Biochemist: We have a nanobody designed against the transcriptional repressor NrdR from Escherichia fergusonii.

The target sequence is: MHCPFCFAVDTKVIDSRLVGEGSSVRRRRQCLVCNERFTTFEVAELVMPRVVKSNDVREPFNEEKLRSGMLRALEKRPVSSDDVEMAISHIKSQLRATGEREVPSKMIGNLVMEQLKKLDKVAYIRFASVYRSFEDIKEFGEEIARLED

The starting binder, numbered sequentially rather than by an antibody scheme, is: EVQLVESGGGVVQPGGSLRLSCAASGFSINGTIMSWVRQAPGKGPEWVSWILADVGLAFYADSVKGRFTISRDNSKNTLYLQMNSLRPEDTALYYCATDGLDYYYKPSSSQGTLVTVSS

Predicted starting complex, target first:
Amino acid sequence: MHCPFCFAVDTKVIDSRLVGEGSSVRRRRQCLVCNERFTTFEVAELVMPRVVKSNDVREPFNEEKLRSGMLRALEKRPVSSDDVEMAISHIKSQLRATGEREVPSKMIGNLVMEQLKKLDKVAYIRFASVYRSFEDIKEFGEEIARLED
Amino acid sequence: EVQLVESGGGVVQPGGSLRLSCAASGFSINGTIMSWVRQAPGKGPEWVSWILADVGLAFYADSVKGRFTISRDNSKNTLYLQMNSLRPEDTALYYCATDGLDYYYKPSSSQGTLVTVSS
């Protein structure tokens, strides 16, 4: 990292600590040329990946599309809007944590199903049954049979 | 049987307008996500727009924002794409699909509708 005072090409780290409940690394640095000390913070730069659909179409991640799919599955179910928003935040965090520039849409669907299983089993099965390509109809029937509704 | 039938394509001059239709049968579009995708000659498919058919909330690719409007008529089970201020780069085969979080479905009966923008 360049020195912000004399613009020397590199500086040395003299101390590092986790801060912000582990979300940032605070570093003390010292310039090897001018001996000035300064503090830097490292934070993750997180961007949402693009979504690759089954027909190789790429689209941006859209939170409203995610919310709509979840709310549709949860229609008339006893699940609070706060719980839905927490589930959405969790899915977004998992997608950002991949560090990938693109993710298959199936990964997003799997993450949604994981959250719906925790929120409401009926909503989970509704989501799993909507317009999925099924190569094994028996496997789908077995999943429905495991439903406790 | 699920079917999607596109229509309304044609040849138009730059700056012109066209309205595409996508008639769905075998399922209700209400409660689904419907999309338009286009494929120009020699290029890969490009997402254009999608709509939440129950509430009418719509989203667009940057390349068409402000020029194209996606809509639906749930009573006719039909998806529309109003295309204004057409440009030569909008020339493509346009088709509709049922779209979702972990799937994309275009029935084999879907042929698309060709839009050609040329002077």

How does it sit?

Structural biologist: The binder's long third loop reaches across the site. Its Asp99 forms salt bridges with target Lys53 and Lys65, though it also lies near the like-charged Glu59. Binder Leu101 rests against target Lys65, Leu66 and Phe127, Tyr103 against target Tyr131, and Tyr104 against target Lys53 and Asn55. Binder Pro45, Trp47, Trp50 and Phe59 line the target stretch from Val57 to Lys65, and binder Ile33 touches that lysine too. All the structures and effects we discuss are computed predictions, and real binding may differ.

Biochemist: In the first round, is binding impaired by Thr32Leu?

Structural biologist: No, it's predicted to be preserved. Threonine has no consistent partner, while the longer leucine reaches target Ile144. Binder Tyr103 also trades target Tyr131 for Phe140. These changes bring no clear gain, so we keep the starting design.

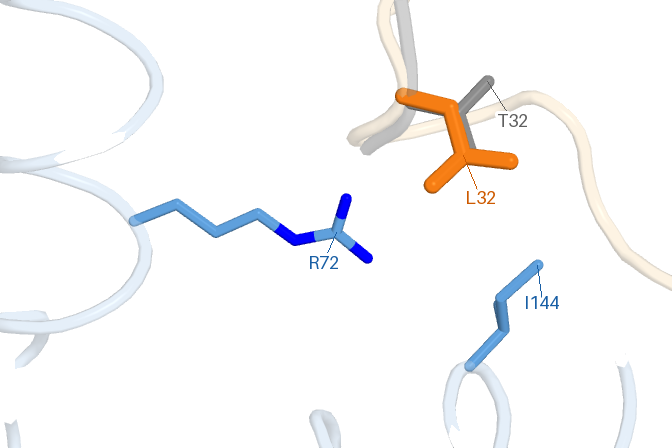
Thr32Leu near target Arg72 and Ile144, with the old side chain in gray, the new one in orange and target residues in blue. The close-ups each come from a single predicted structure, whose polar contacts are dashed; the description keeps to bonds found in a majority of the models.

Biochemist: Is Ser28Tyr + Ile33Tyr + Asp99Tyr + Asp102Glu an upgrade over the best design so far?

Structural biologist: No, it's a predicted downgrade, and we drop it. Ser28 has no regular contact to lose, but Ile33 touches target Lys65, Asp102 touches target Gly109, and Asp99 pairs with target Lys53 and Lys65. The variant can't be placed reliably, so its contacts are unknown. Removing the charge at 99 is a plausible cause, though nothing isolates it.

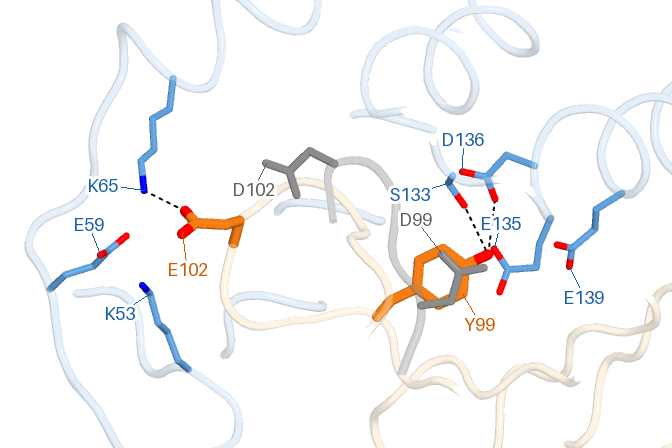
Asp99Tyr + Asp102Glu, with the old binder overlaid on the new pose and target residues including Lys53, Glu59 and Lys65.

Biochemist: With Leu57Ile, would the binder hold the target more firmly?

Structural biologist: No, about as firmly as before, by the prediction. Leucine only grazes target Glu64, and isoleucine finds no lasting contact, which suggests a peripheral position. Elsewhere, the binder gains contacts with target Ile144 and Glu148 while losing some with Arg72 and Ser68. The starting design stays.

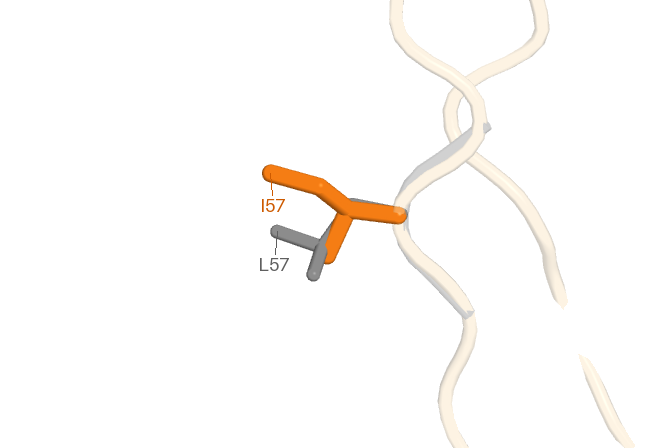
Leu57Ile, with no target residue close enough to be drawn.

Biochemist: True or false: Leu101Ala + Tyr103Trp would cost some binding.

Structural biologist: True, binding is expected to drop, so the pair is set aside. Alanine removes most of the side chain that covers target Lys65, Leu66 and Phe127, while tryptophan enlarges the ring that meets target Tyr131. Lost hydrophobic packing might be responsible, but there is no dependable pose to check, and the two effects can't be separated.

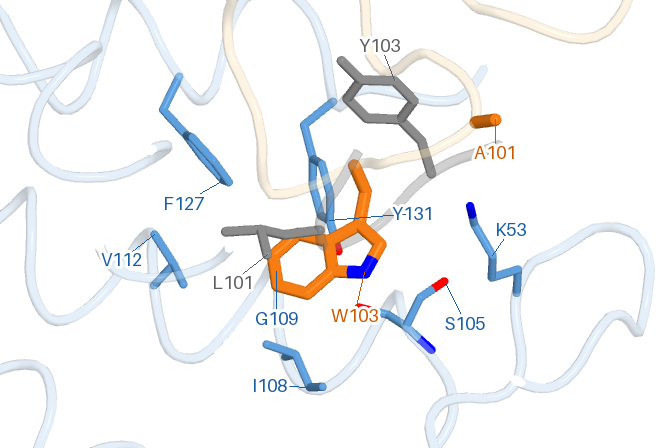
Leu101Ala + Tyr103Trp among target residues including Ile108, Phe127 and Tyr131.

Biochemist: Does Tyr103Trp + Tyr105Asp hurt binding?

Structural biologist: Yes, it's predicted to hurt, and we stay with the starting design. Beforehand, Tyr103 leans on target Tyr131 and Tyr105 has no settled partner. Afterwards, the binder's placement is too uncertain for contacts to explain the loss.

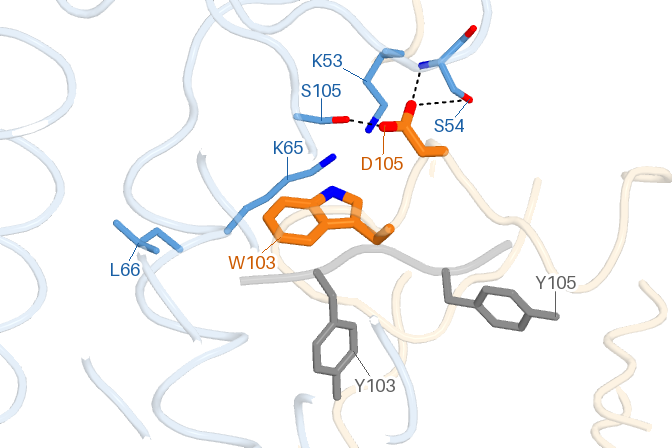
Tyr103Trp + Tyr105Asp, shown with target Lys53, Ser54, Lys65, Leu66 and Ser105.

Biochemist: Rate Gly31Ser + Tyr105Asp as positive, negative or null for affinity.

Structural biologist: Positive, according to the prediction, and this becomes the best design so far. Where tyrosine has no partner, binder Asp105 nestles against target Lys53 and Ser54, hydrogen bonding to the side chain and backbone of Ser54 and to target Ser105. A small carboxylate plausibly suits this cluster of hydrogen bond donors beside a lysine. Binder Ser31 only brushes target Arg72, to which glycine makes a backbone hydrogen bond.

The pose also shifts: binder Trp50 gains target Glu59 and Pro60, and binder Tyr103 leaves target Tyr131. Neither substitution can take sole credit, and the previous round shows that Asp105 doesn't guarantee a gain.

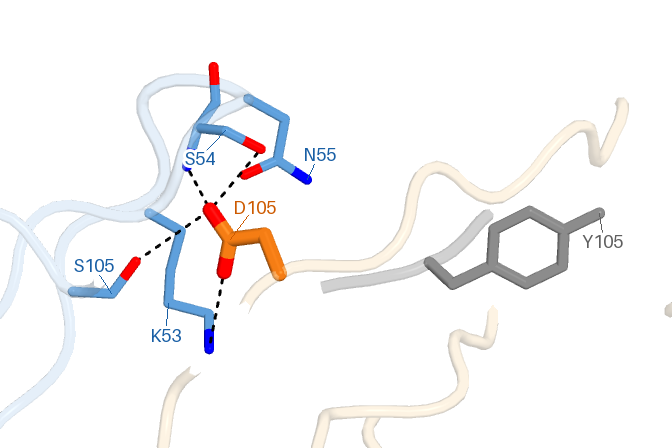
Tyr105Asp, with the old binder overlaid on the new pose beside target Lys53, Ser54, Asn55 and Ser105.

Biochemist: Is binding impaired by adding Ile33Asp?

Structural biologist: Not at all; it's predicted to be enhanced, and we carry it forward. Isoleucine merely lies against target Lys65, whereas aspartate forms a salt bridge with it. Binder Ala53 also picks up target Arg72, although binder Leu52 and Tyr104 shed some packing. This substitution comes alone, so the gain belongs to it, most likely because it complements the lysine's charge.

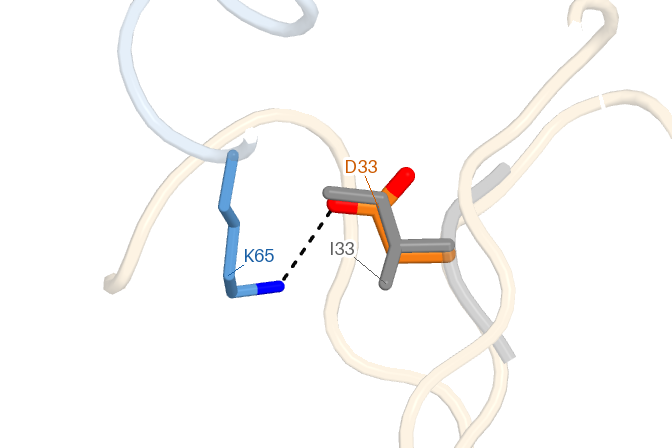
Ile33Asp beside target Lys65.

Biochemist: Is Thr32Val + Tyr103Trp + Tyr104Phe + Lys106Ile an upgrade?

Structural biologist: No, it's a large predicted downgrade, and we discard it. In the best design so far, binder Tyr103 sits among target Val51, Phe61, Lys65, Ser105 and Ile108 and hydrogen bonds to the backbone of target Asn62. In the shifted pose, Trp103 lies against target Lys65, Leu66, Gly69 and Phe127 without that bond. Residue 104 spreads from target Tyr131 onto a patch including Ser105 and Ile108, Ile106 newly meets target Lys53, and residue 32 remains unengaged. The salt bridge from binder Asp33 disappears. The rearranged loop may be giving up valuable polar contacts, but I can't single out one substitution.

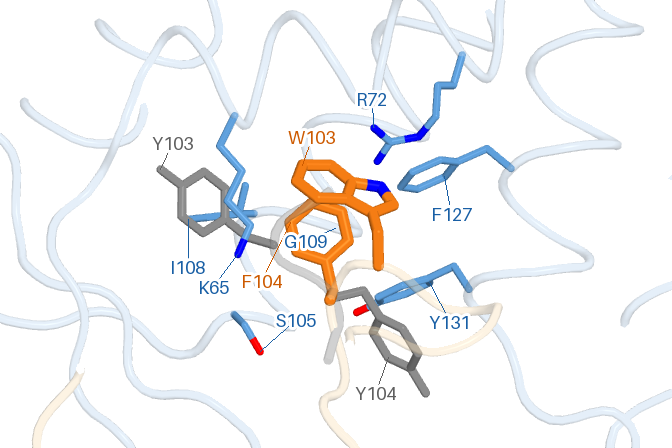
Tyr103Trp + Tyr104Phe, shown with target residues including Lys65, Ser105, Ile108, Phe127 and Tyr131.

Biochemist: Would Thr32Val alone make the binder hold on more firmly?

Structural biologist: No, the modelled hold is about the same, so threonine stays. Valine only skims target Val130. Backbone hydrogen bonds appear from binder Asn30 to target Arg72 and from binder Asp99 to target Lys65, while Tyr103 loses its bond to target Asn62. As with leucine, a more hydrophobic residue here seems to add little.

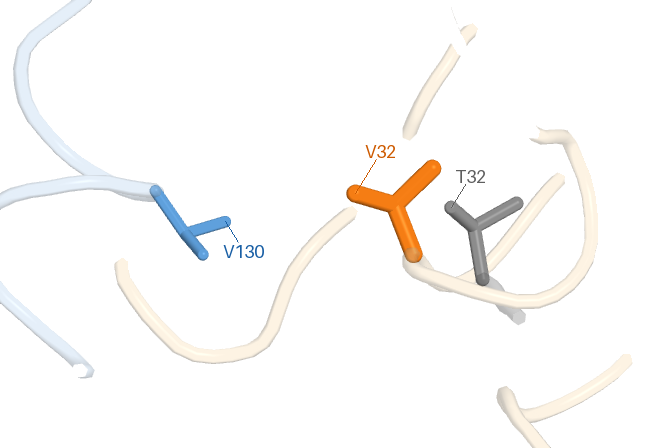
Thr32Val beside target Val130.

Biochemist: True or false: Ala58Thr + Leu101Ala + Tyr103Trp + Tyr104Phe would cost some binding.

Structural biologist: False; it gains slightly in predicted binding and becomes the best design so far. Trp103 fits against target Val51, Lys65, Leu66 and Ile108, a largely hydrophobic patch, without the tyrosine's hydrogen bonds. Phe104 keeps target Tyr131 and adds Val130. Residue 58 has no stable contact either way. By now Leu101 rests only on target Arg72, and alanine retains that contact, which may be why shortening it is tolerated here.

Trp103 also appears in three unfavorable rounds, so its surroundings seem to matter. The earlier large loss could reflect Lys106Ile, or the new rings fitting poorly alongside Leu101, but neither idea is tested separately.

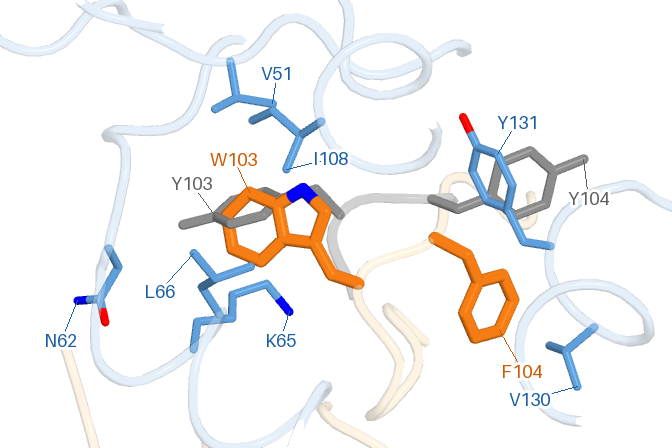
Tyr103Trp + Tyr104Phe among target residues including Val51, Lys65, Leu66, Ile108, Val130 and Tyr131.

Biochemist: Does Ala101Arg + Phe104Ser hurt binding?

Structural biologist: No, computed binding is essentially unchanged, and we don't adopt it. Residue 101 moves from target Arg72 to Val130, while serine gives up the ring's contacts with target Val130 and Tyr131. Binder Trp103 exchanges target Val51 for Phe127. Either the ring at 104 is dispensable or the new packing compensates.

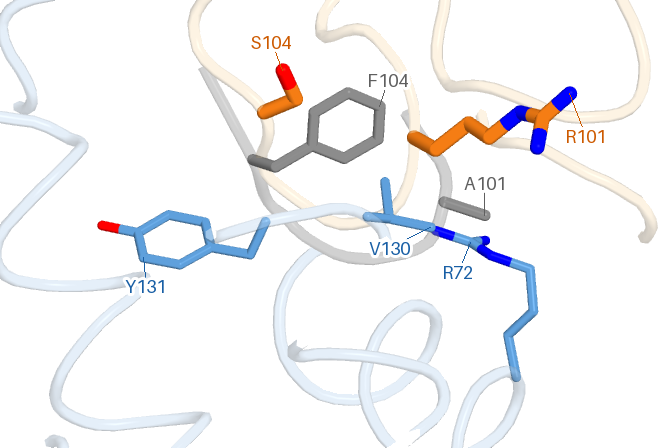
Ala101Arg + Phe104Ser near target Arg72, Val130 and Tyr131.

Biochemist: Is Asp33Glu + Leu52Tyr positive, negative or null for affinity?

Structural biologist: Strongly negative, the prediction says, so neither is kept. Both original residues contact target Lys65, Asp33 through its salt bridge. Glutamate preserves the charge, but both replacements are larger and may crowd that lysine. This is only an inference, since no trustworthy pose emerges.

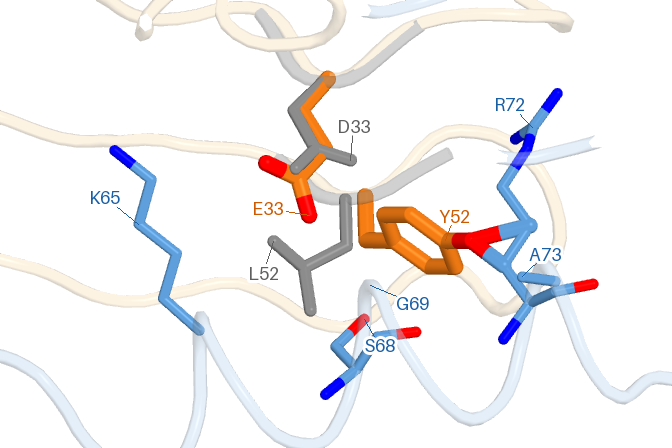
Asp33Glu + Leu52Tyr, shown with target Lys65, Ser68, Gly69, Arg72 and Ala73.

Biochemist: Is binding impaired by Phe59Leu + Asp102Gly + Trp103Tyr + Phe104Leu?

Structural biologist: No, it's expected to be preserved, and the best design so far stands. Leu59 keeps target Asn62 but lets go of Glu64, and Gly102 loses target Phe127. Leu104 touches that phenylalanine along with target Val130 and Tyr131, and Tyr103 recovers the hydrogen bond to the backbone of target Asn62. Binder Asp33 loses its salt bridge, and binder Trp50 its contact with target Glu59. The gains and losses apparently offset each other.

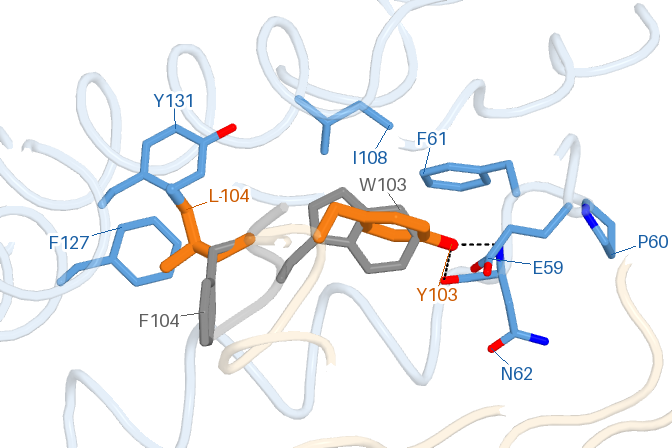
Trp103Tyr + Phe104Leu among target residues including Phe61, Asn62, Ile108, Phe127 and Tyr131.

Biochemist: Is Phe104Met an upgrade?

Structural biologist: No, it's a sideways move in predicted binding, so phenylalanine remains. Methionine keeps target Tyr131 and swaps Val130 for Arg132 and Ser133. The binder gains hydrogen bonds to target Lys65 and Ser68, while its Trp103 slips off target Val51 and Lys65. Position 104 doesn't seem to require an aromatic ring.

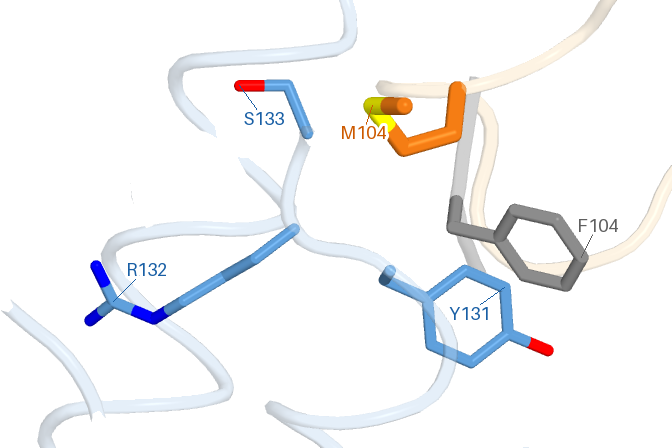
Phe104Met, shown with target Tyr131, Arg132 and Ser133.

Biochemist: With Asp33Tyr + Leu57His + Asp105Ala + Pro107Leu, would the binder hold on more firmly?

Structural biologist: No, less firmly in the prediction, and we leave these out. Tyr33 replaces the salt bridge with hydrogen bonds to target Glu59 and Lys65. Ala105 loses the hydrogen bonds to target Ser54 and Ser105 and touches target Phe134 instead, while binder Trp103 leaves target Val51 and Ile108. Two marginal positions do gain contacts: His57 hydrogen bonds to target Glu64, and Leu107 reaches target Asn55, Val57 and Lys138. These probably fail to make up for the two aspartates, though the individual costs are unknown.

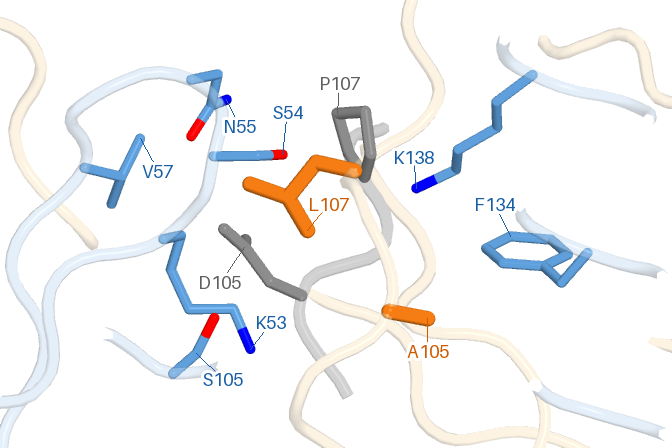
Asp105Ala + Pro107Leu among target residues including Ser54, Asn55, Val57, Ser105, Phe134 and Lys138.

Biochemist: Which design comes out best overall?

Structural biologist: The one carrying Gly31Ser + Ile33Asp + Ala58Thr + Leu101Ala + Tyr103Trp + Tyr104Phe + Tyr105Asp. It is predicted to bind far better than the starting design, with moderate confidence in the modelled interface.

Its sequence is: EVQLVESGGGVVQPGGSLRLSCAASGFSINSTDMSWVRQAPGKGPEWVSWILADVGLTFYADSVKGRFTISRDNSKNTLYLQMNSLRPEDTALYYCATDGADWFDKPSSSQGTLVTVSS

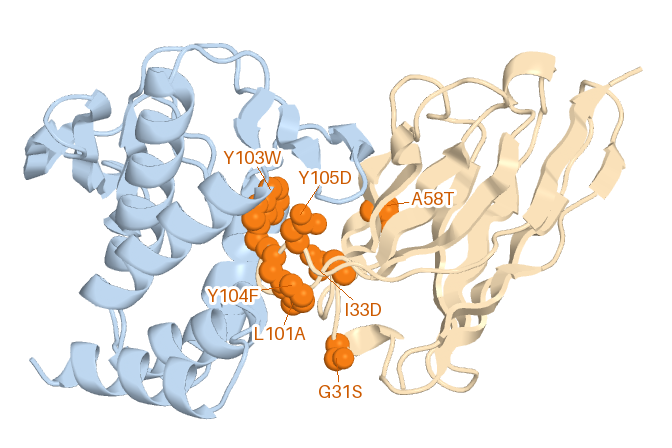
The whole final complex, with the target in pale blue, the binder in pale orange and side chains that differ from the start as orange spheres.

Biochemist: So what does this target want from a binder?

Structural biologist: The predictions favor short acidic side chains around its lysines. Binder Asp33 pairs with target Lys65 and has the clearest individual support. Binder Asp99 bridges target Lys53 and Lys65, and Asp105 sits by target Lys53 while hydrogen bonding to target Ser54 and Ser105.

They also favor an aromatic ring at binder position 103, tryptophan or tyrosine depending on its neighbors, against target Val51, Leu66 and Ile108. Binder Trp47 and Trp50 cover the region around target Glu59 and Pro60, though neither is varied. Binder position 104 accepts several side chains, and the substitutions tried alone at 32 and 57 add nothing clear.

The predictions disfavor combinations that remove the aspartates at 33, 99 or 105, or enlarge 33 and 52 together. Changing several third-loop residues at once also calls for care, because new packing can come at the expense of the polar contacts that appear to hold the binder in place.